# Nanobody mutations against a bacterial ABC transport system ATP-binding protein

Target, the ATP-binding protein: MAENLIEVRNLVTSYGRRVIHKGISFDVKKGEIFAIIGGSGAGKSTLLRVLLLLKEPDKGEVIFGGYDISRLSEAQKQQLRNRMGVLFQSDALFSSITVGDNIVYSIVKRKRVPPWIACEMAMVKLQLANLGVDAFSMYPGELSGGMKKKAALARALALDPDVLFLDEPTSGLDPISADEFDRTIRQIVDIMGITVVMITHDLPSLLICDRVAVLAQGELVYCGSPQGLPEVGDPWVRQLVSGERGRRFLIGT

Starting nanobody, numbered sequentially along the chain: QVQLQESGGGLVQAGGSLRLSCVASGRISDDSEMVWFRQAPGKERKFVAAILDVYTSYAESVKGRFTISRDNAKNTVHLQMNSLKPEDTAVYYCHSRDADTGEQYWGKGTQVTVSS

Predicted complex (target, then binder):
Amino acid sequence: MAENLIEVRNLVTSYGRRVIHKGISFDVKKGEIFAIIGGSGAGKSTLLRVLLLLKEPDKGEVIFGGYDISRLSEAQKQQLRNRMGVLFQSDALFSSITVGDNIVYSIVKRKRVPPWIACEMAMVKLQLANLGVDAFSMYPGELSGGMKKKAALARALALDPDVLFLDEPTSGLDPISADEFDRTIRQIVDIMGITVVMITHDLPSLLICDRVAVLAQGELVYCGSPQGLPEVGDPWVRQLVSGERGRRFLIGT
Amino acid sequence: QVQLQESGGGLVQAGGSLRLSCVASGRISDDSEMVWFRQAPGKERKFVAAILDVYTSYAESVKGRFTISRDNAKNTVHLQMNSLKPEDTAVYYCHSRDADTGEQYWGKGTQVTVSS
Repeated sequence: MAENLIEVRNLVTSYGRRVIHKGISFDVKKGEIFAIIGGSGAGKSTLLRVLLLLKEPDKGEVIFGGYDISRLSEAQKQQLRNRMGVLFQSDALFSSITVGDNIVYSIVKRKRVPPWIACEMAMVKLQLANLGVDAFSMYPGELSGGMKKKAALARALALDPDVLFLDEPTSGLDPISADEFDRTIRQIVDIMGITVVMITHDLPSLLICDRVAVLAQGELVYCGSPQGLPEVGDPWVRQLVSGERGRRFLIGT
Repeated sequence: QVQLQESGGGLVQAGGSLRLSCVASGRISDDSEMVWFRQAPGKERKFVAAILDVYTSYAESVKGRFTISRDNAKNTVHLQMNSLKPEDTAVYYCHSRDADTGEQYWGKGTQVTVSS
């Protein structure tokens, strides 16, 4: 069943007089990896905060799992957020506790489980994120950038979310580590059936994505398969596809 | 909207002590991590100490000399700095982060100068 997990309809957002989204519409299907790309200032971060129920839209509708979020109480919104996992671009892990405790803290905060069960859950999430259980007792400051991303992914999976939001997850990674992270995401989706929404500038990452939305100047200029990107008329997309990164993407398709 | 304000900096002789405070104006979640960073002139901003609930962590260079503590009732975090060295001279910044929302806030900093 190709059901929608997220539906966005005529979304308008602003900060003061600055309009960010000018009536954008799209859907995200259950079990897909859906990418959002666009140039700097296109509104990707604002869109992420709307989807996380951290910013209210000025107009339009956001439907999550069949529920119109405008009709939810704050308590209901928090319950919905507990069904979301998030990997933010930077500073995803608390530095004052271990990697394992970062995951355990997320679990015990929201669930009434014994600490030993939370530890077992955390170890499973580390393995799912392709990070060894030896990392459990390490502090974030002891990790490489790639290991930090995997640890942050494990924490994002802590509560078995319905949707995983990834904000520039391969930014700052060398190409080998970025490819490994992308493969890990694809495997998690294949194993768990989880839905992924990924904000990225990294065209090779689109090779693992089912669909991509292109956001330009507050408007959605494309939504479809990544293979359709070369046909998009938007100047930023054309420049992106015609560069060295675009050649790598085209070769891999 | 959260604003962080540091206080307690100043000039002190080597071997002396200072107590820094950081007050948050606005609601900060009990689950937020509070962090002290410092930045010497021309250098990168460096981690000093962090507190999440009762859990604390320290940079090796300050371990045993500095103590971080948190008063949730007053929305305040403190950094007690003992046995100060000239190498501790820097602008000290208070930082708050929330892993669930991605929200991060920085104070404007307070100058600490340790004379030999």

All structures and binding effects here are computed predictions, untested by experiment.

## Trial 1

Problem: The binder's Ser57, in CDR2, rests against target Ser96, while its Gly102, in CDR3, grazes target Phe88. What does Ser57His/Gly102Phe do?

Solution: Predicted affinity is higher, and this becomes the running best. His57 reaches target Tyr139 as well as Ser96, and Phe102 lies against target Phe88 and Arg155. Nearby, binder Arg97 gains a hydrogen bond to the target backbone, while binder Thr101 loses one. Either new ring may help by covering more surface.

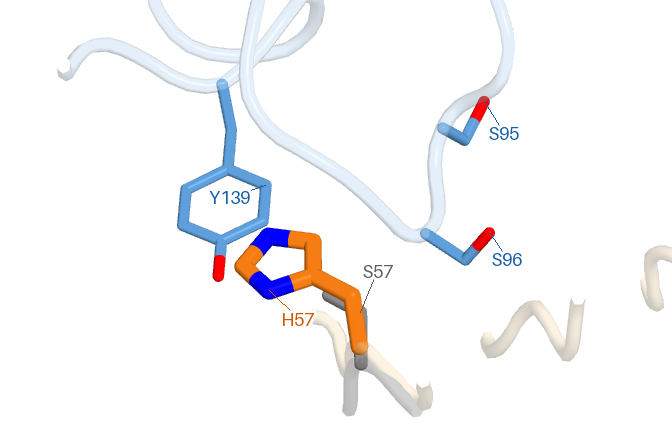
Ser57His near target Ser95, Ser96 and Tyr139, with the old side chain gray, the new one orange and target residues blue. Dashes in these pictures mark polar contacts in a single prediction; the discussion ignores those that don't recur across predictions.

## Trial 2

Problem: Binder Arg97, in CDR3, touches target Phe94 and hydrogen-bonds to Ser95 and the Leu93 backbone. His57 meets target Ser96 and Tyr139. How does His57Ser/Arg97Gln compare?

Solution: It brings a predicted loss. Gln97 hydrogen-bonds to target Arg155 and the Ala92 backbone, and Ser57 to the target's Ser95 backbone, but the Tyr139 contact disappears. The new polar bonds apparently do not repay what is given up.

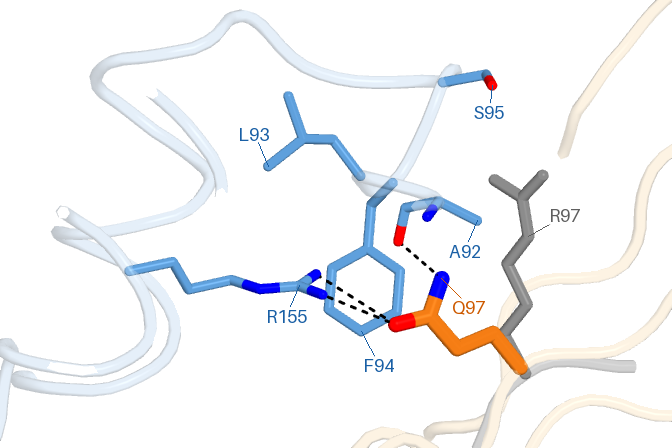
Arg97Gln among target Ala92, Leu93, Phe94, Ser95 and Arg155.

## Trial 3

Problem: Binder Leu52, in CDR2, sits against target Phe94 and Tyr105, and His57 against target Ser96 and Tyr139. What follows from Leu52Glu/His57Asn?

Solution: Predicted affinity is far lower, with no reliable binding pose. Burying a carboxylate against aromatic rings would be costly, a likely cause, though replacing the histidine may contribute.

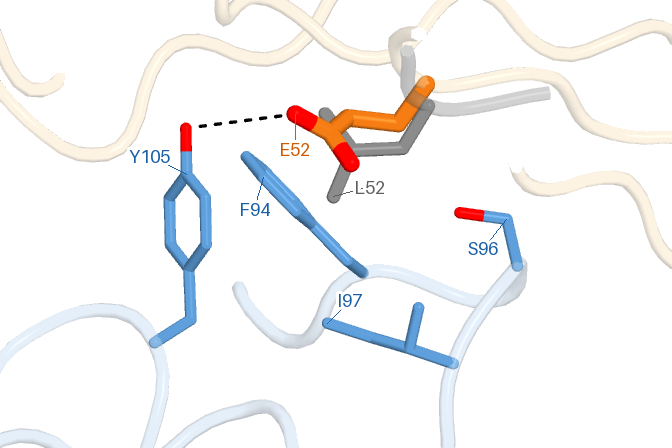
Leu52Glu beside target Phe94, Ile97 and Tyr105.

## Trial 4

Problem: Binder Asp100, in CDR3, touches target Gln78 and forms a salt bridge with Arg110. His57 still contacts target Ser96 and Tyr139. What is the effect of His57Ser/Asp100Pro?

Solution: The result is a predicted loss. Pro100 only brushes target Arg81 and Arg110 and has no charge for a salt bridge, while Ser57 falls short of Tyr139. Both missing interactions plausibly matter.

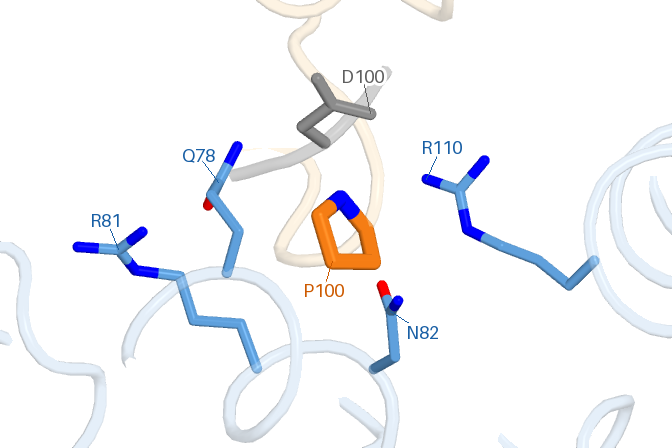
Asp100Pro near target Gln78, Arg81 and Arg110.

## Trial 5

Problem: Binder Asp31, in CDR1, makes a salt bridge with target Lys109, and Leu52 lies against target Phe94 and Tyr105. How does Asp31Gln/Leu52Tyr fare?

Solution: Predicted affinity is lower. Gln31 touches Lys109 without the charge pairing. Tyr52 adds contact with target Ile97, but binder Arg97 loses its hydrogen bonds to the target. The neutralized charge, or a bulky ring shifting the fit, could be responsible.

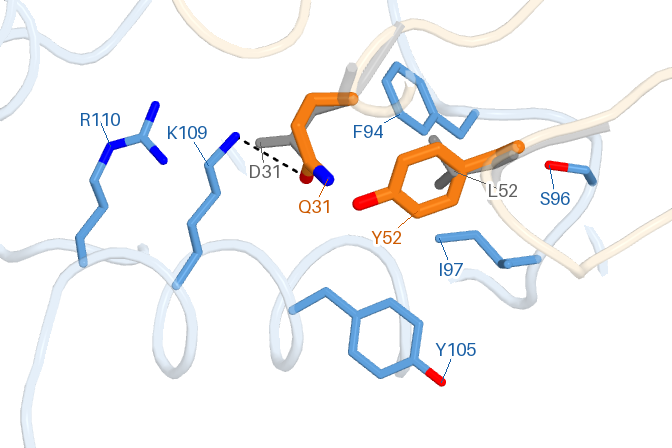
Asp31Gln/Leu52Tyr with target Phe94, Ile97, Tyr105 and Lys109.

## Trial 6

Problem: In CDR3, Phe102 contacts target Phe88 and Arg155, while Gln104 touches target Ala92 and hydrogen-bonds to Ser90. What happens with Phe102Gly/Gln104Glu?

Solution: Predicted affinity is essentially unchanged, so the running best stays. Glu104 keeps the Ser90 bond. Gly102 hardly meets Phe88, but binder Thr101 regains its backbone hydrogen bond to target Arg49. The phenylalanine seems dispensable, which points toward His57 as the source of the first trial's predicted gain, unless Glu104 compensates here.

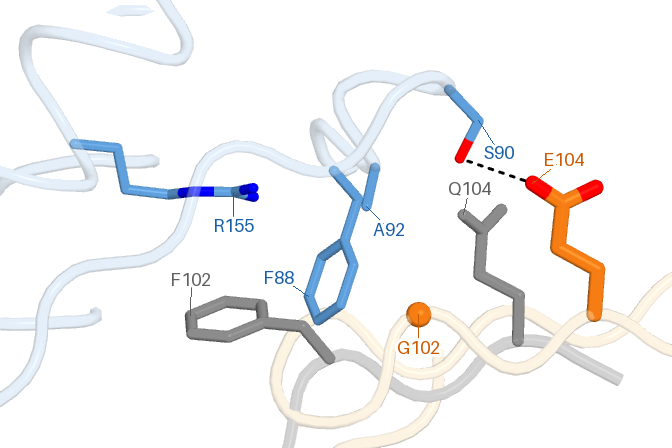
Phe102Gly/Gln104Glu near target Phe88, Ser90, Ala92 and Arg155.

## Trial 7

Problem: Binder Glu33, in CDR1, lies along target Phe94 and Ser95, hydrogen-bonding to the backbone of Ser95 and Ser96 and to the Ser96 side chain. Leu52 covers target Phe94 and Tyr105. What does Glu33Ser/Leu52Thr do?

Solution: The predicted loss is large, and the binder finds no convincing placement. Serine is probably too short to replace glutamate's bonds, and threonine offers the aromatic rings less nonpolar surface than leucine.

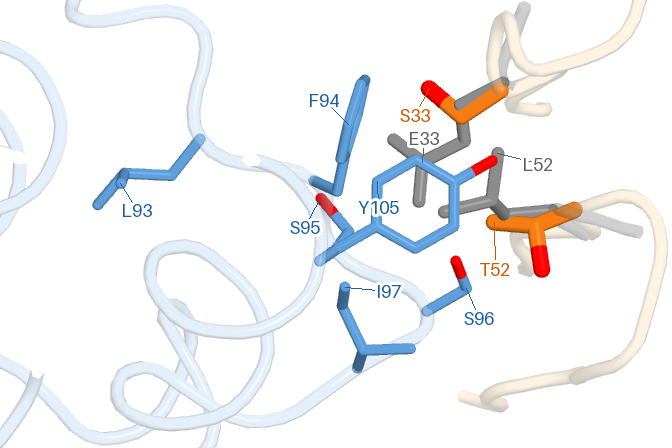
Glu33Ser/Leu52Thr overlaid on the earlier design's pose, with target Phe94, Ser95, Ser96 and Tyr105.

## Trial 8

Problem: Binder Glu33 hydrogen-bonds to target Ser95 and Ser96, and Ala50, in CDR2, nestles against the same serines. How does Glu33His/Ala50Ser compare?

Solution: Predicted affinity falls sharply, although both new residues hydrogen-bond to those serines. His33 lacks glutamate's bond to the Ser96 backbone, and binder Arg97 and Gln104 lose their hydrogen bonds to the target. A carboxylate may suit this loop's backbone amides better, or the added bulk may disturb a snug fit.

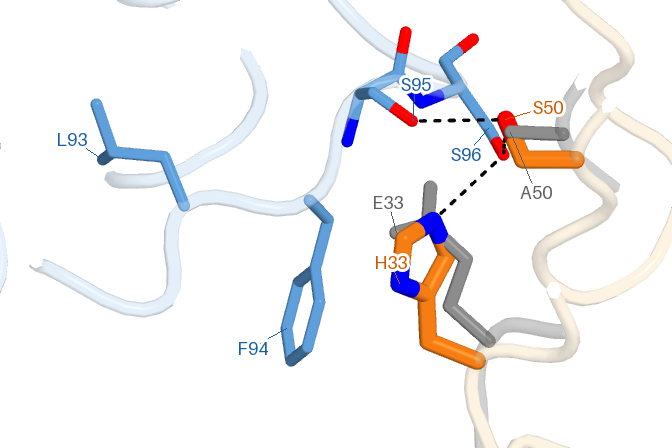
Glu33His/Ala50Ser along target Leu93, Phe94, Ser95 and Ser96.

## Trial 9

Problem: Binder Leu52 adjoins target Phe94 and Tyr105, and Phe102 adjoins target Phe88 and Arg155. What comes of Leu52Asp/Phe102Leu?

Solution: A large predicted loss follows, without a trustworthy pose. Since removing the Phe102 ring was tolerated in trial 6, the likelier cause is Asp52, again an acid facing a hydrophobic patch.

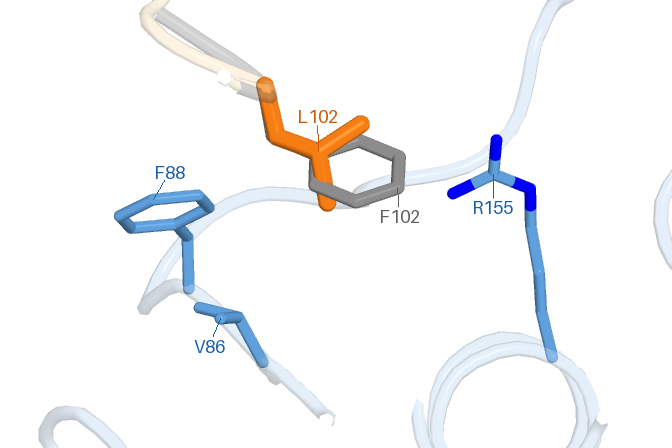
Phe102Leu near target Val86, Phe88 and Arg155.

## Trial 10

Problem: In CDR3, Arg97 touches target Phe94 and hydrogen-bonds to Ser95 and the Leu93 backbone. Thr101 contacts target Leu54, and Phe102 target Phe88 and Arg155. What does Arg97Leu/Thr101Ser/Phe102Gly do?

Solution: It gives a predicted gain and becomes the running best. Leu97 trades the hydrogen bonds for nonpolar contact with target Ala92 and Phe94. Ser101 keeps Leu54 and bonds through its backbone to target Arg49, while Gly102 just skims Phe88. Leucine may suit this spot better than arginine or glutamine because it buries no polar group, but no mutation is isolated here.

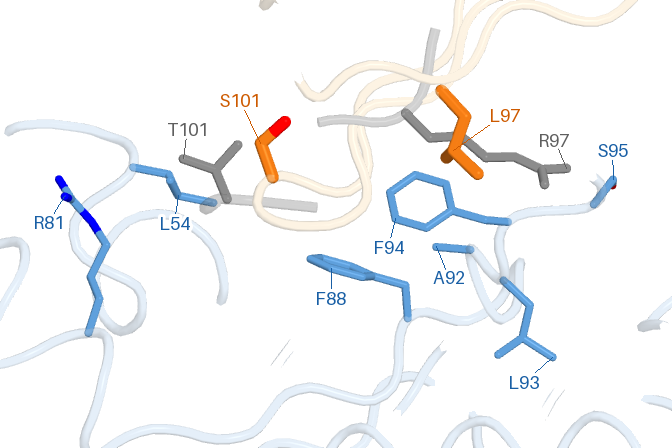
Arg97Leu/Thr101Ser with target Leu54, Ala92, Phe94 and Ser95.

## Trial 11

Problem: Binder Leu52 spans target Phe94 and Tyr105. Ser101 touches target Leu54 and makes a backbone hydrogen bond to Arg49. How does Leu52Ala/Ser101Tyr fare?

Solution: Predicted affinity is much lower. Ala52 reaches only Phe94, and binder Asp31 loses its hydrogen bond to target Tyr105. Tyr101 keeps Leu54 but not the Arg49 bond. Alanine probably underfills the aromatic patch, and tyrosine may displace CDR3.

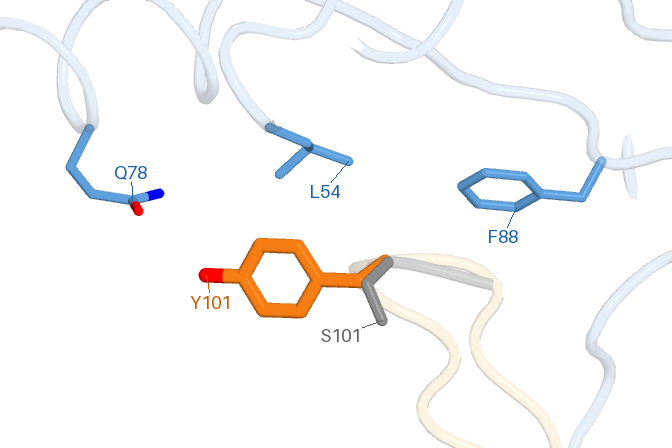
Ser101Tyr near target Leu54, Gln78 and Phe88.

## Trial 12

Problem: Binder Glu33 bonds to target Ser95 and Ser96. Tyr55, in CDR2, leans on target Ile97, and Ala99, in CDR3, on target Phe94. What follows from Glu33Thr/Tyr55Leu/Ala99Met?

Solution: The mutations bring a large predicted loss and leave the pose uncertain. As with serine and histidine at 33, losing glutamate's hydrogen-bond pattern is a plausible cause. Methionine might also crowd Phe94, and the part played by Leu55 is unknown.

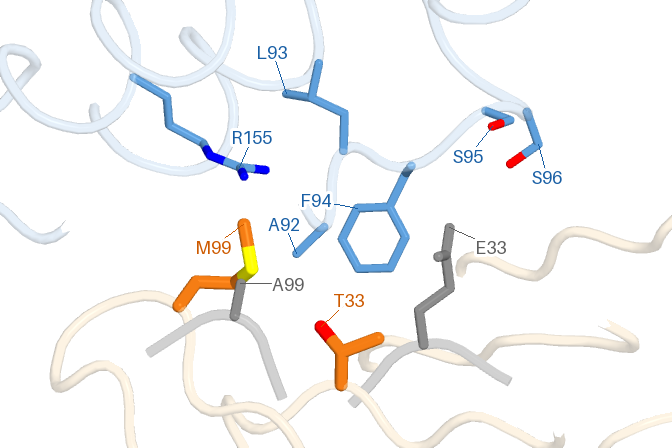
Glu33Thr/Ala99Met around target Phe94, Ser95 and Ser96.

## Trial 13

Problem: Binder Tyr55 touches target Ile97, and Asp100 now forms salt bridges with target Lys109 and Arg110. What is the effect of Tyr55Phe/Asp100Tyr?

Solution: Predicted affinity is lower. Phe55 keeps Ile97 and adds target Tyr105. Tyr100 lies against target Leu54 and Arg81 and hydrogen-bonds to the backbone of the target's own Leu52. As with proline at 100, the charge pairing is gone, which probably outweighs these new contacts.

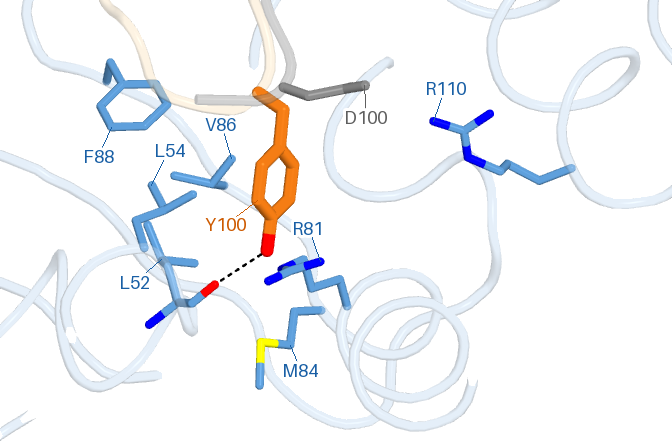
Asp100Tyr with target Leu52, Leu54, Arg81 and Arg110.

## Trial 14

Problem: In CDR2, Leu52 meets target Phe94 and Tyr105, and Tyr55 meets target Ile97. How does Leu52Phe/Tyr55Glu compare?

Solution: This is a predicted loss. Phe52 keeps leucine's partners and adds Ile97, which Glu55 also touches, so the contacts alone do not explain it. A charge beside isoleucine may be unfavorable, or a ring at 52 may fit less well than leucine.

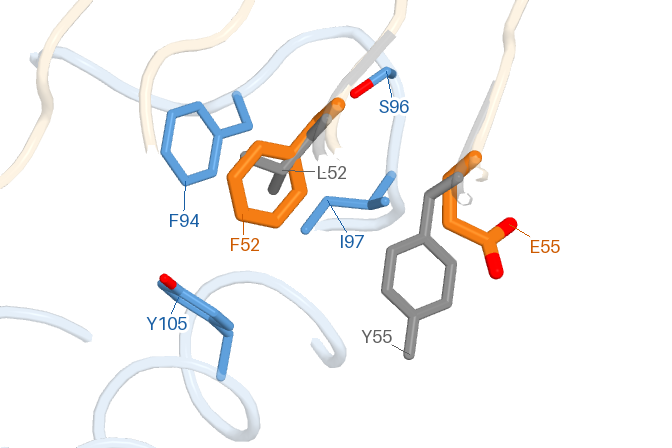
Leu52Phe/Tyr55Glu beside target Phe94, Ile97 and Tyr105.

## Trial 15

Problem: Binder Ala50 fits against target Ser95 and Ser96, and His57 against target Ser96 and Tyr139. What happens with Ala50Asn/His57Tyr?

Solution: Predicted affinity drops steeply. Asn50 hydrogen-bonds to the serines, but the binder's framework Phe47 loses touch with target Ser95, and Tyr57 misses Tyr139. Position 50 may have little room beyond a methyl group, and a larger ring at 57 does not appear to stand in for histidine.

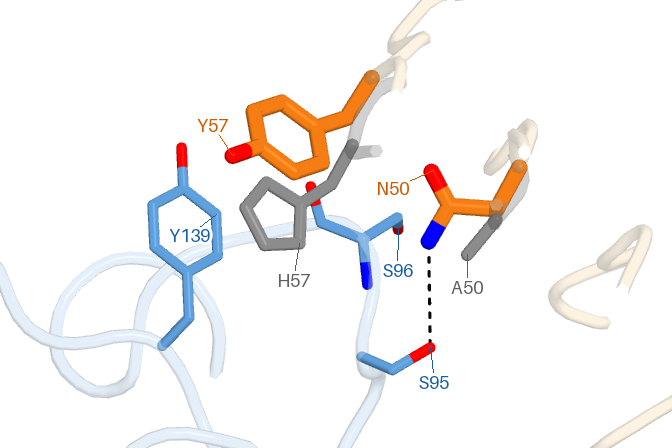
Ala50Asn/His57Tyr near target Ser95, Ser96 and Tyr139.

## Trial 16

Problem: Binder Ile51, in CDR2, makes only glancing contact with target Ser96, while Glu103, in CDR3, forms a salt bridge with target Arg49. What does Ile51Leu/Glu103Asp do?

Solution: Predicted affinity is higher, making this the running best. Leu51 remains marginal to the interface and Asp103 keeps the salt bridge, so the contacts offer no clear explanation. The shorter acid may give up less flexibility on pairing, or leucine may subtly adjust CDR2.

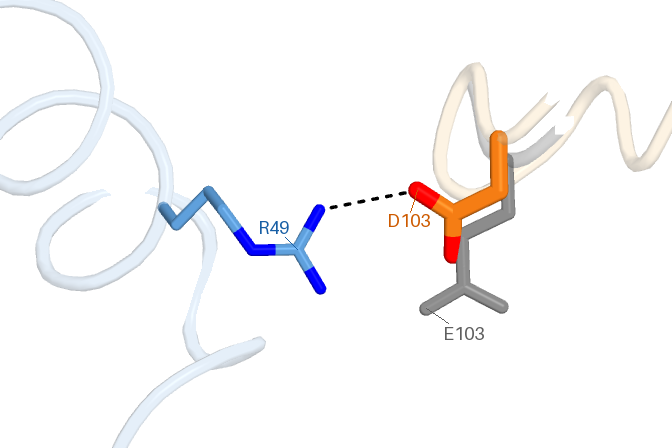
Glu103Asp beside target Arg49.

## What the predictions favor

The best design overall carries Ile51Leu/Ser57His/Arg97Leu/Thr101Ser/Glu103Asp, with position 102 back to glycine. Its modeled interface is confident, and its predicted affinity is far higher than that of the starting nanobody.

Final sequence: QVQLQESGGGLVQAGGSLRLSCVASGRISDDSEMVWFRQAPGKERKFVAALLDVYTHYAESVKGRFTISRDNAKNTVHLQMNSLKPEDTAVYYCHSLDADSGDQYWGKGTQVTVSS

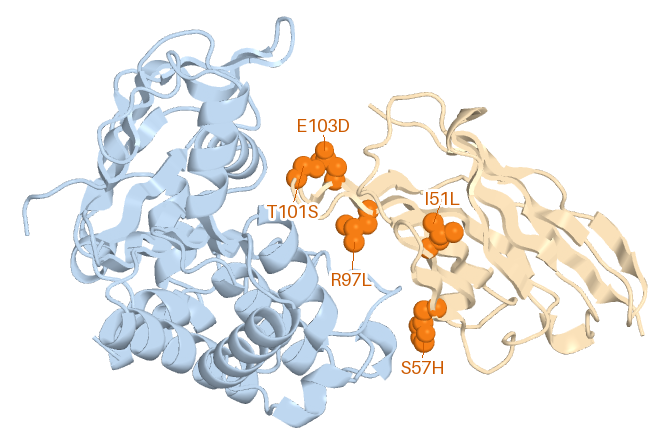
The whole final complex, with the target pale blue, the binder pale orange and side chains that differ from the start as orange spheres.

Because every trial combines mutations, preferences at single positions are inferences. The interface centers on the target loop from Ala92 to Ile97. The predictions favor binder Glu33 to hydrogen-bond with its serines, a small Ala50 beside them, and His57 to reach Tyr139. Around target Phe94, they favor leucines at binder positions 52 and 97, with Ala99 alongside and Tyr55 covering target Ile97.

The target's basic residues are best met by acids: binder Asp31 at Lys109, Asp100 at Lys109 and Arg110, and Asp103 at Arg49. Small residues suffice at binder positions 101 and 102.

The predictions argue against replacing Glu33, enlarging Ala50, neutralizing Asp31 or Asp100, and putting acidic, small or aromatic side chains at binder position 52. They favor keeping the charge pairs and the close nonpolar fit over trading them for extra contacts.